Designing a minibinder against an SDR family NAD(P)-dependent oxidoreductase

The target is an SDR family NAD(P)-dependent oxidoreductase from Hyphomicrobiales, possibly a single domain of it.

Target sequence: MRLSGKTAIITGGGSGIGRASAVRFAAEGAFVALVDRDGDGARETLSMLRERGGDGSVRVGDVGDPTFAATTVAQVTATRGRLDVLMTAAGFSCGGTVVTTSPEDWDAVLRANVGGTWLWARAAVPIMQRQK

Starting binder, the first current lead: MSALFRDGRYALTFVIWREGGQLVSEFHVRNVDTGTEISMPVPDPASPDFFAVLMALLLRLLREISERDAARRRRRRRH

Co-folded model of the target and the binder:
Amino acid sequence: MRLSGKTAIITGGGSGIGRASAVRFAAEGAFVALVDRDGDGARETLSMLRERGGDGSVRVGDVGDPTFAATTVAQVTATRGRLDVLMTAAGFSCGGTVVTTSPEDWDAVLRANVGGTWLWARAAVPIMQRQK
Amino acid sequence: MSALFRDGRYALTFVIWREGGQLVSEFHVRNVDTGTEISMPVPDPASPDFFAVLMALLLRLLREISERDAARRRRRRRH
Repeated sequence: MRLSGKTAIITGGGSGIGRASAVRFAAEGAFVALVDRDGDGARETLSMLRERGGDGSVRVGDVGDPTFAATTVAQVTATRGRLDVLMTAAGFSCGGTVVTTSPEDWDAVLRANVGGTWLWARAAVPIMQRQK
Repeated sequence: MSALFRDGRYALTFVIWREGGQLVSEFHVRNVDTGTEISMPVPDPASPDFFAVLMALLLRLLREISERDAARRRRRRRH
């Protein structure tokens, strides 16, 4: 298997592209740490990959929270001994008007999409650079 | 071609992995409604320019995907 002995973190793994990727990575032999605010969706993905002989874990939380990102990356790395793949998946809507998009909705879209991506890269890259 | 982003739902995916002793990364945008998608390698995720490059690529890919969808609609209307 191409990813045997490898460890992946996938945010947004409870549905959509994140779920499909989690199942595929696990089929290639990776341990998949699933991260999502939707615990039921993430547990469903975990069940799917285990049915196919894979393994992983679930961590439920706000992917846009810097502390959650940092502690999750640290915990997975400490538990597995390595981090080989980071994948972040997020959805957003684009094209609303200044009138139709509330400030709260705008902040949530930016936080989930832009913040979630760089927060996780920021936590993961130093670890991945140092490992052999 | 100058274009405003059209209304749409998008999925953003970012992946980092190790290849040949170096970190590599890929940025992927998909219009969920049309299925049109574009990917592009993002240079050196350890670079001090990483965040600026990521933001510039996001805007560029969103524009490109919107233009491809518009061209597809024009072809379908003619047929």

Every structure and every binding outcome described here is a computer prediction; nothing has been measured in a laboratory.

Problem: The first design carries three mutations, I16F, R18M and R30P. In the starting binder, Ile16 on the first strand pairs through its backbone with the target's Leu86 and packs against Leu86, Ala121 and Met128. Arg18, on the same strand, uses its side chain to hydrogen-bond to the backbone of the target's Met128, Gln129 and Gln131. Arg30, on the second strand, holds no steady contact. Can the binder take all three changes?

Solution: It ranks far lower than the current lead, which stays in place. The model no longer settles on a reliable placement, so there are no new contacts to read. Proline fits poorly inside a strand, which may be part of the trouble, but the three mutations are not separated.

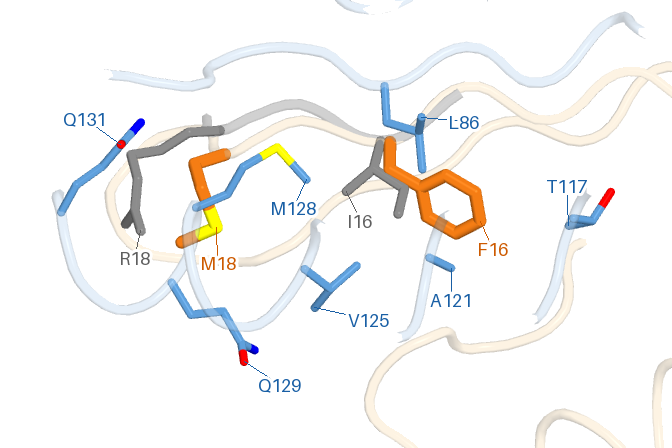
I16F and R18M near the target's Leu86, Met128, Gln129 and Gln131, with the old side chains in gray, the new ones in orange and the target's residues in blue. The close-ups each come from a single predicted structure, whose polar contacts are dashed; the discussion ignores those that don't recur across predictions.

Problem: What happens when bulk arrives at one end of the first strand and an aromatic ring leaves nearby? The mutations are G8W and Y10I. Gly8 pairs through its backbone with the target's Cys94; Tyr10 pairs the same way with Phe92 and also packs on Phe92 and Cys94.

Solution: The prediction puts this design level with the current lead, which is kept. Both backbone pairings survive, and Ile10 still covers Phe92 and Cys94. Isoleucine is greasy too, which probably explains why the ring is not missed.

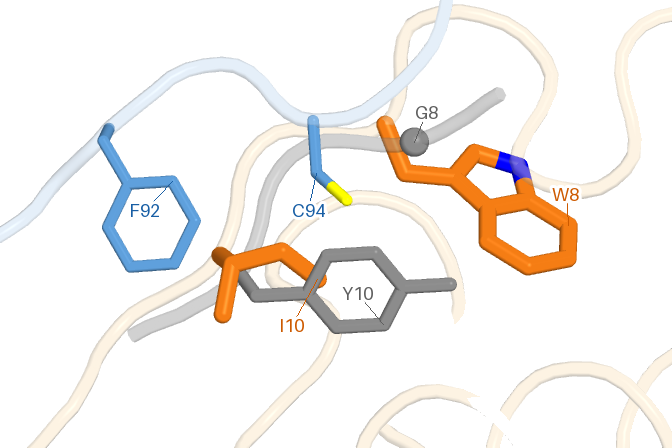
G8W and Y10I beside the target's Phe92 and Cys94.

Problem: Now L12I, A46E and L62H go in together. Leu12, mid-strand, pairs through its backbone with the target's Ala90 and packs on Phe92. Ala46, in a loop, rests on Gln129, and Leu62, on the helix, also packs on Phe92. Does the target accept a reshaped side chain, a negative charge and a polar ring at these places?

Solution: The design comes out far behind in the prediction, without a dependable pose, and the current lead stands. L62H puts a more polar side chain against greasy Phe92, a plausible contributor, though the blame cannot be assigned to one mutation.

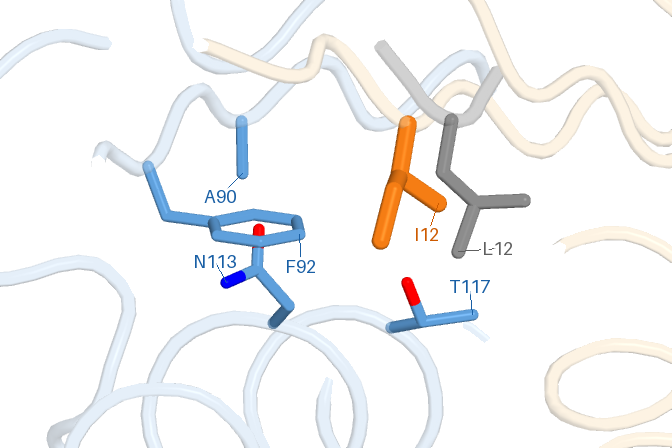
L12I near the target's Ala90, Phe92, Asn113 and Thr117.

Problem: Is a larger side chain welcome at position 23? This design pairs L23F with R9S. Leu23, on the second strand, packs on the target's Val125, Met128 and Gln129, while Arg9, on the first strand, only grazes Phe92 and Ser93.

Solution: There is no real change in rank, so the current lead remains. Phe23 keeps all three of its predecessor's neighbors and Ser9 hydrogen-bonds to Ser93. Elsewhere, Ile16 loses its packing on Ala121 and Met128 while the binder's Trp17 gains Val85. These gains and losses may roughly cancel.

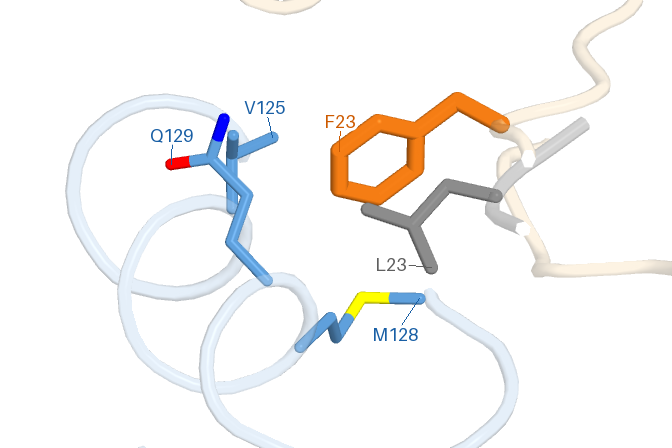
L23F near the target's Val125, Met128 and Gln129.

Problem: Three first-strand mutations come next: R9K, A11L and F14V. Arg9 makes only light contact with the target's Phe92 and Ser93, and Ala11 is equally light on Ile17, Ala90 and Gly91. Phe14 pairs through its backbone with Thr88 and packs on Thr117. Can the strand lose a ring at 14 while gaining bulk at 11?

Solution: It ranks about equal to the current lead, which is retained. Val14 keeps both the pairing and the Thr117 contact, and Leu11 now packs on Ile17, Ala89 and Ala90, although Leu12 drops Phe92. The added greasy surface at 11 may make up for the smaller residue at 14.

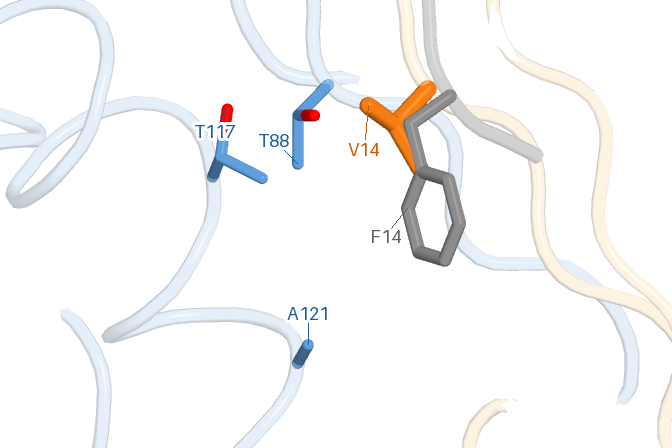
F14V near the target's Thr88, Thr117 and Ala121.

Problem: How much does the exact side chain matter at positions 8, 13 and 23? The mutations are G8Y, T13S and L23M. Gly8 pairs with the target's Cys94 by backbone, Thr13 on the same strand packs on Met87, and Leu23 packs on Val125, Met128 and Gln129.

Solution: Very little, as far as the prediction can tell: the design is on a par with the current lead and does not replace it. Tyr8 keeps the backbone pairing, Ser13 moves to Ile17 and Ala89, and Met23 gives up only Gln129. Methionine is about as greasy as leucine, which fits the result.

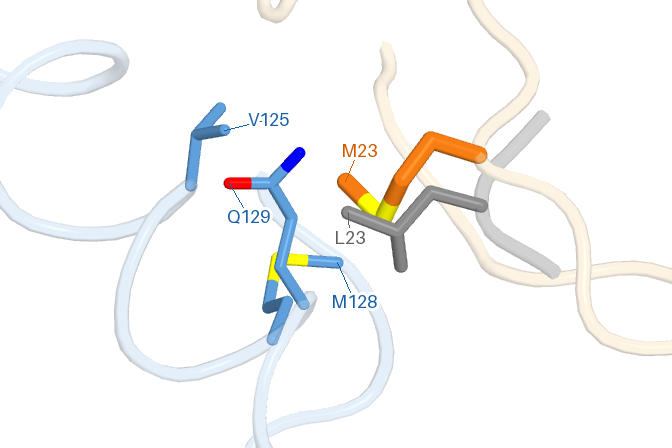
L23M near the target's Val125, Met128 and Gln129.

Problem: What if Phe14 gains a hydroxyl? F14Y is joined by R30L and P45R. Phe14 pairs with the target's Thr88 and packs on Thr117; Arg30 has no steady contact; Pro45, in a loop, lightly meets Val125.

Solution: The design falls far behind the current lead, which is unchanged, and no trustworthy pose emerges. The extra hydroxyl may be hard to house at position 14, and arginine puts a charge near greasy Val125, but the mutations arrive together and neither explanation is tested alone.

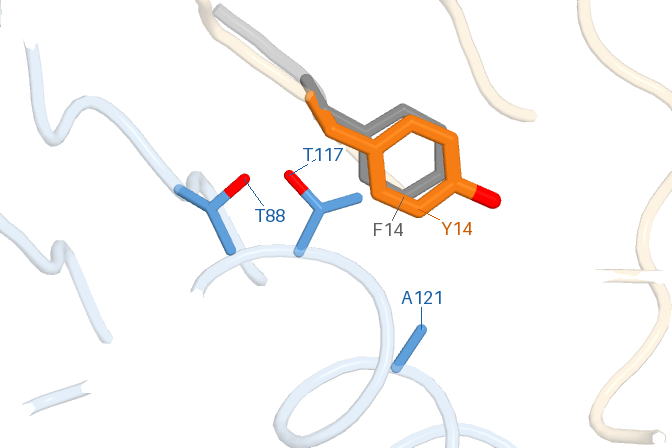
F14Y near the target's Thr88, Thr117 and Ala121.

Problem: Y10M, L23E and L62V alter three greasy contacts at once. Tyr10 packs on the target's Phe92 and Cys94 besides its backbone pairing with Phe92, Leu23 packs on Val125, Met128 and Gln129, and Leu62 packs on Phe92. Can the interface absorb this?

Solution: Not fully; this design ranks lower, and the current lead holds. Met10 loses Cys94, Val62 only brushes Phe92, and Glu23 gains a hydrogen bond to the backbone of Gln129 but leaves Val125 and Met128. Arg18 also loses its bonds to Gln129 and Gln131, while Thr13 and Phe51 pick up some packing. A charge in place of a greasy side chain at 23 is a likely cost, though not an isolated one.

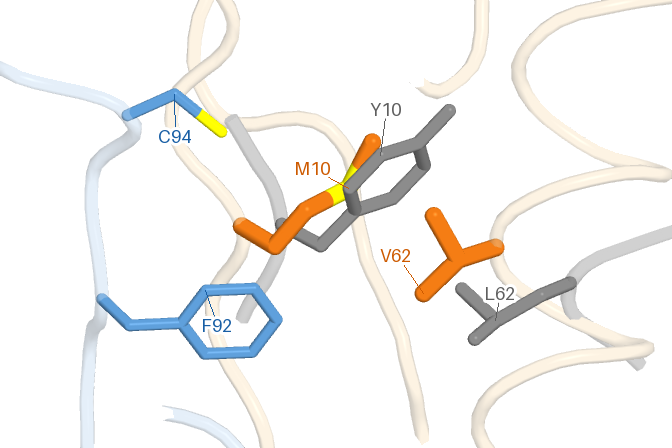
Y10M and L62V beside the target's Phe92 and Cys94.

Problem: If a charged residue at 23 is one question, what of a neutral polar one? L23N comes with R18K and F51L. Arg18 reaches the backbone of the target's Met128, Gln129 and Gln131, Leu23 packs on Val125, Met128 and Gln129, and Phe51, on the helix, packs on Val114 and Trp118.

Solution: The prediction shows no meaningful difference, so the current lead carries on. Lys18 still bonds to the backbone of Met128 and Gln131, Asn23 retains only Met128, and Leu51 retains only Trp118. Pro45 now packs on Val125. Lysine keeps arginine's positive charge, which probably helps preserve that anchor.

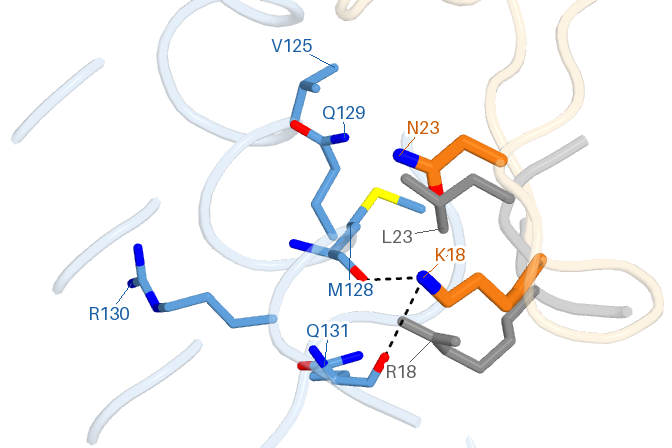
R18K and L23N near the target's Val125, Met128, Gln129 and Gln131.

Problem: Does position 18 need a charge at all? R18F is combined with G8S and A46S. Arg18 makes its side-chain hydrogen bonds to the backbone of the target's Met128, Gln129 and Gln131, Gly8 pairs with Cys94, and Ala46 packs on Gln129.

Solution: In this company, apparently not: the design matches the current lead without displacing it. Phe18 packs on Met128 and Lys132, Ser8 keeps the backbone pairing, and Ser46 hydrogen-bonds to Gln129, while Phe51 loses Val114. Packing by the aromatic ring may stand in for the lost hydrogen bonds.

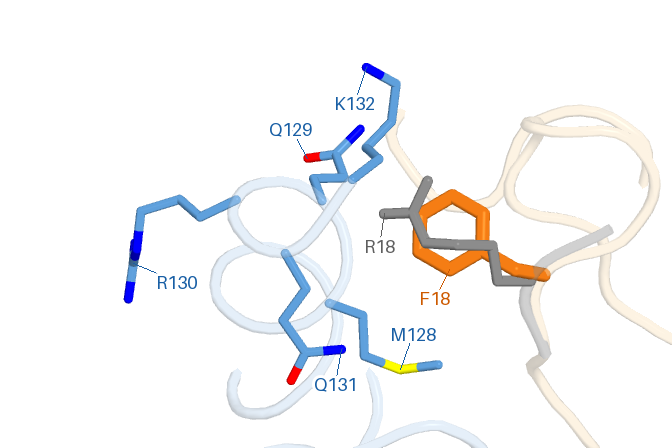
R18F near the target's Met128, Gln129, Gln131 and Lys132.

Problem: Would a still larger ring serve better on the helix? F51W is tried with R6H and R30L. Phe51 packs on the target's Val114 and Trp118; Arg6, in the loop before the first strand, lightly meets Cys94 and Gly95; Arg30 has no steady contact.

Solution: This one comes out behind in the prediction, leaving the current lead as it was. Trp51 keeps both neighbors and Leu30 grazes Ile17, but His6 touches nothing steadily, Arg18 loses Gln129 and Leu23 loses Val125. Tryptophan's extra size may disturb the surroundings, yet the contacts do not settle which mutation is responsible.

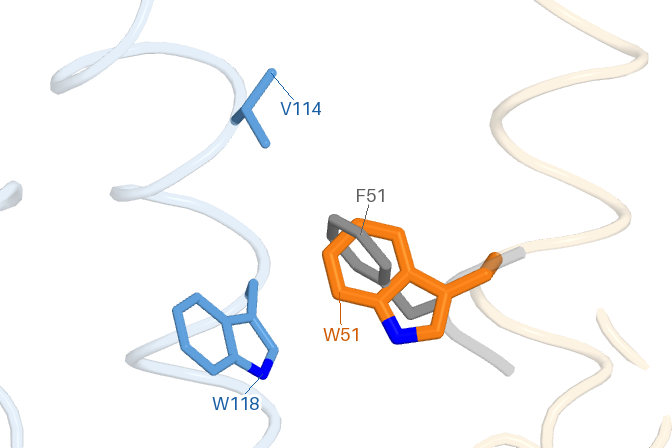
F51W near the target's Val114 and Trp118.

Problem: The next design holds R6Y, I16L and F27L. Arg6 makes slight contact with the target's Cys94 and Gly95. Ile16 pairs by backbone with Leu86 and packs on Leu86, Ala121 and Met128. Phe27, on the second strand, has no steady contact. Do these substitutions help or hurt?

Solution: They help, as a set: the design ranks higher and becomes the current lead. Leu16 keeps Leu86 and Met128 but gives up Ala121, which Phe14 now covers. Leu12 exchanges Phe92 for Asn113, Arg18 loses Gln129, and Tyr6 still only skims Cys94. Contacts are traded more than added, so they do not explain the gain.

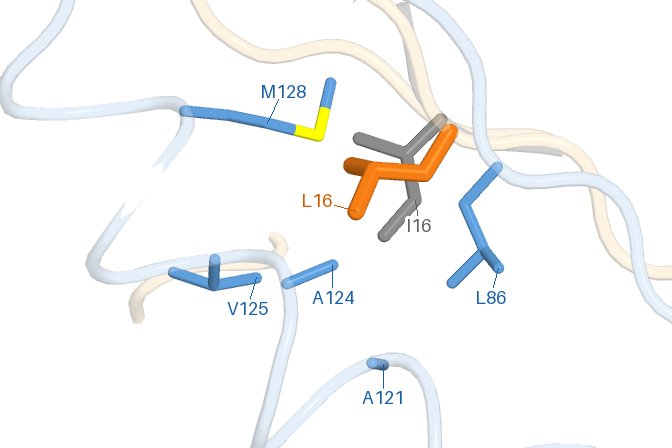
I16L near the target's Leu86, Ala121, Val125 and Met128.

Problem: Are the charge on Asp7 and the hydroxyl on Tyr10 needed? D7N and Y10F remove them. Asp7, in the loop, packs on the target's Gly95; Tyr10 pairs by backbone with Phe92 and packs on Phe92 and Cys94.

Solution: Neither seems essential, since the design is level with the current lead, which stays. Every one of these contacts is kept. The ring of Tyr10 probably matters more to the packing than its hydroxyl.

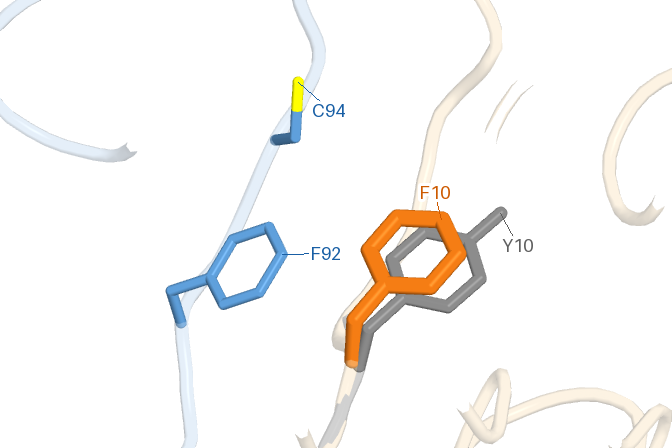
Y10F beside the target's Phe92 and Cys94.

Problem: Can the helix present a polar side chain at position 58? L58Q is accompanied by L4F and P45M. Leu58 lightly touches the target's Phe92 and Asn113, Leu4, in the leading loop, grazes Gly96 and Thr97, and Pro45 is light on Val125.

Solution: The design ranks lower and the current lead is kept. Gln58 gains a hydrogen bond to Asn113, but Phe4 finds no steady partner, Met45 adds little, and Asp7 lets go of Gly95. Burying a polar glutamine near Phe92 may cost more than its new bond returns, though the other mutations could share the blame.

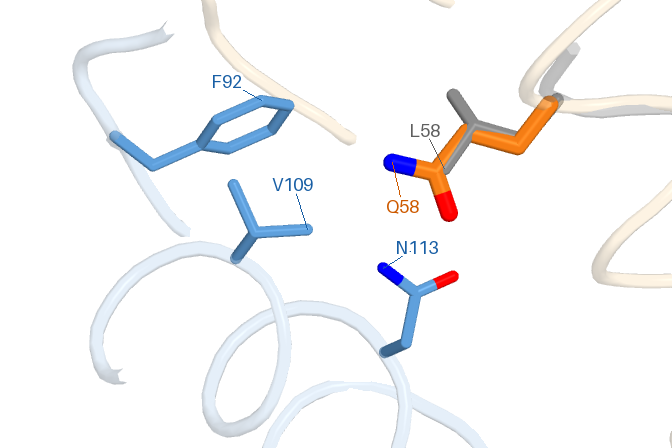
L58Q near the target's Phe92, Val109 and Asn113.

Problem: How much does the strand depend on the side chain of Leu12? L12S is made with L4T. Leu12 pairs through its backbone with the target's Ala90 and packs on Asn113, and Leu4 slightly touches Gly96 and Thr97.

Solution: Less than one might expect; the result is a tie, and the current lead stays. Ser12 keeps the backbone pairing but loses Asn113, Thr4 has no steady contact, and Asp7 leaves Gly95, while Arg18 recovers its bond to the backbone of Gln129. The surviving backbone pairing may be what counts most at 12.

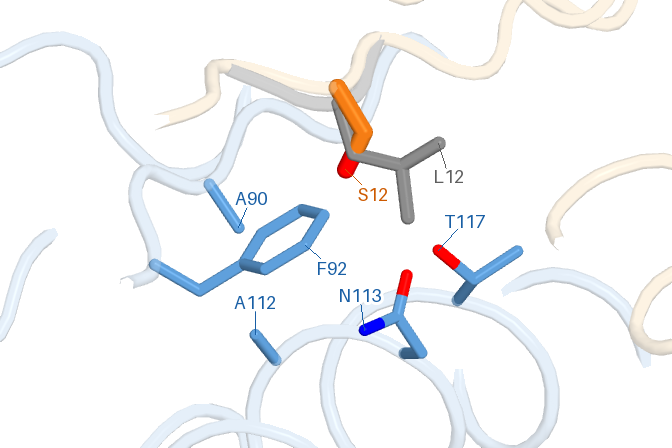
L12S near the target's Ala90, Phe92, Asn113 and Thr117.

Problem: F14V returns, this time with A46V and L54A. Phe14 pairs with the target's Thr88 and packs on Thr117 and Ala121, Ala46 lightly meets Val125 and Gln129, and Leu54, on the helix, packs on Thr117. Can two large greasy side chains shrink together?

Solution: The design lands far behind the current lead, which survives. Val14 loses Ala121, Ala54 swaps Thr117 for Trp118, and Phe50 also loses Ala121; Val46 packs on Gln129, and Phe5 gains Gly95 and Val109. Lost greasy bulk is a reasonable explanation. F14V ranked level in different company, so L54A or the combination is suspect.

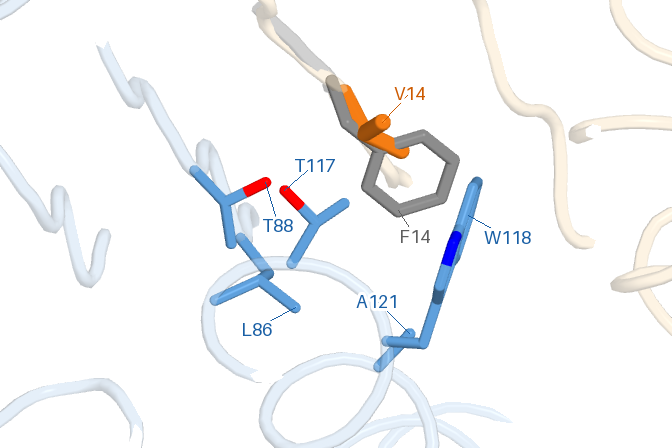
F14V near the target's Thr88, Thr117, Trp118 and Ala121.

Problem: What does a hydroxyl do at position 51? F51Y is paired with A70Q. Phe51 packs on the target's Val114 and Trp118, whereas Ala70, further along the helix, has no steady contact.

Solution: The pair comes out ahead in the prediction and is now the current lead. Tyr51 keeps both neighbors, and the helix gains contacts: Leu54 with Val114, Met55 with Arg111 and Leu58 with Leu110. Tyrosine preserves the aromatic ring, which fits the retained packing; the share owed to A70Q is unknown.

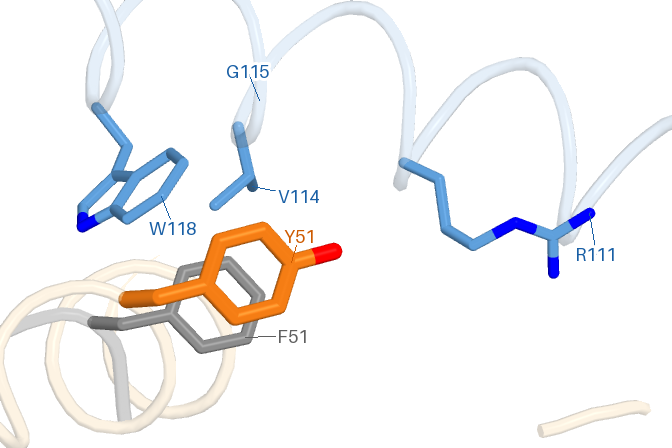
F51Y near the target's Arg111, Val114 and Trp118.

Problem: Does a greasier residue at 13 add anything? The mutations are T13V and R68A. Thr13 packs on the target's Met87, and Arg68, on the helix, touches nothing steadily.

Solution: Nothing that shows in the ranking, which is even, so the current lead remains. Val13 packs on Ile17 and Ala89 as well as Met87, and Ala68 is still without a partner. The extra greasy contacts may be worth little here.

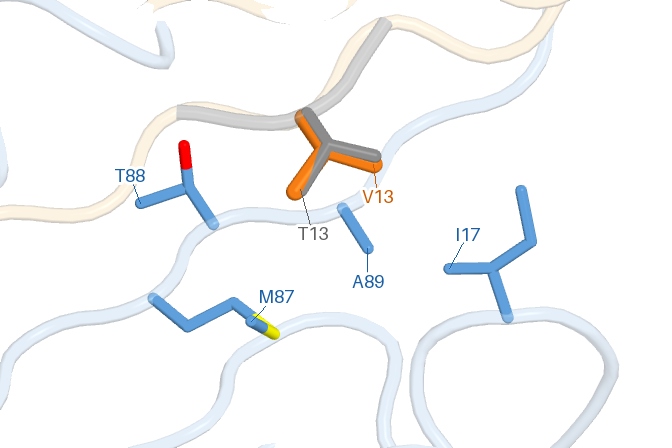
T13V near the target's Ile17, Met87 and Ala89.

Problem: M55E and L58F change two neighbors on the helix. Met55 packs on the target's Leu110, Arg111 and Val114, and Leu58 on Leu110 and Val114. Can a charge at one be balanced by a ring at the other?

Solution: Possibly: the design ranks alongside the current lead but does not replace it. Glu55 keeps only faint contact with Leu110 and Val114, whereas Phe58 adds Phe92 and Asn113. Arg30 also reaches Ile17, and Leu59 reaches Trp106. The larger ring may offset what the glutamate gives up.

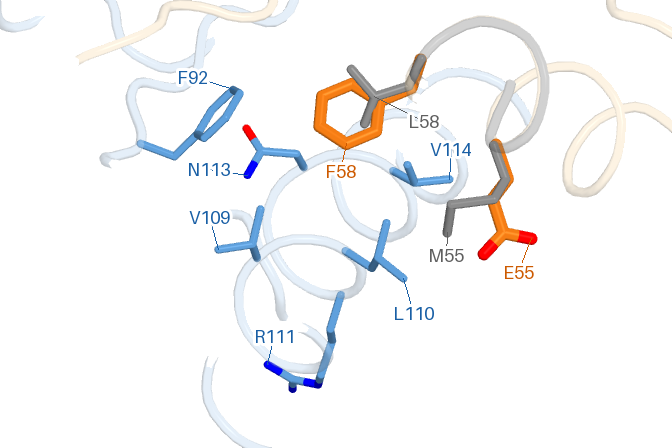
M55E and L58F near the target's Phe92, Leu110, Arg111 and Val114.

The overall best is the design that introduced F51Y and A70Q on top of R6Y, I16L and F27L. It ranks far higher than the starting binder in the prediction.

Final binder: MSALFYDGRYALTFVLWREGGQLVSELHVRNVDTGTEISMPVPDPASPDFYAVLMALLLRLLREISERDQARRRRRRRH

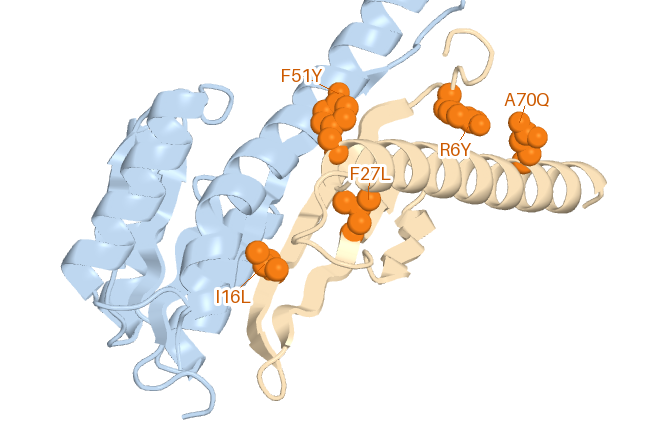
The whole final complex, with the target in pale blue, the binder in pale orange and the side chains that differ from the start as orange spheres.

What does this target want from a binder? The predictions favor a strand whose backbone pairs with the target's Leu86, Thr88, Ala90, Phe92 and Cys94, through binder positions 16, 14, 12, 10 and 8. Side chains at 8 and 13 can vary widely, and serine is tolerated at 12. Position 10 accepts tyrosine, phenylalanine or isoleucine. Leucine at 16 belongs to a winning set.

Beside the strand, the helix should offer greasy side chains at 54, 58 and 62 toward Leu110, Val114, Thr117, Trp118 and Phe92, with an aromatic ring at 51, where tyrosine appears in the best design. Position 23 suits leucine, phenylalanine or methionine, and even asparagine passes. Position 18 works with arginine, lysine or phenylalanine.

Some changes look unwise, though each was tried only alongside others: glutamate at 23, glutamine at 58, histidine or valine at 62, alanine at 54, tyrosine at 14, and proline or leucine at 30. Valine at 14 is uncertain, having ranked level once and far behind once.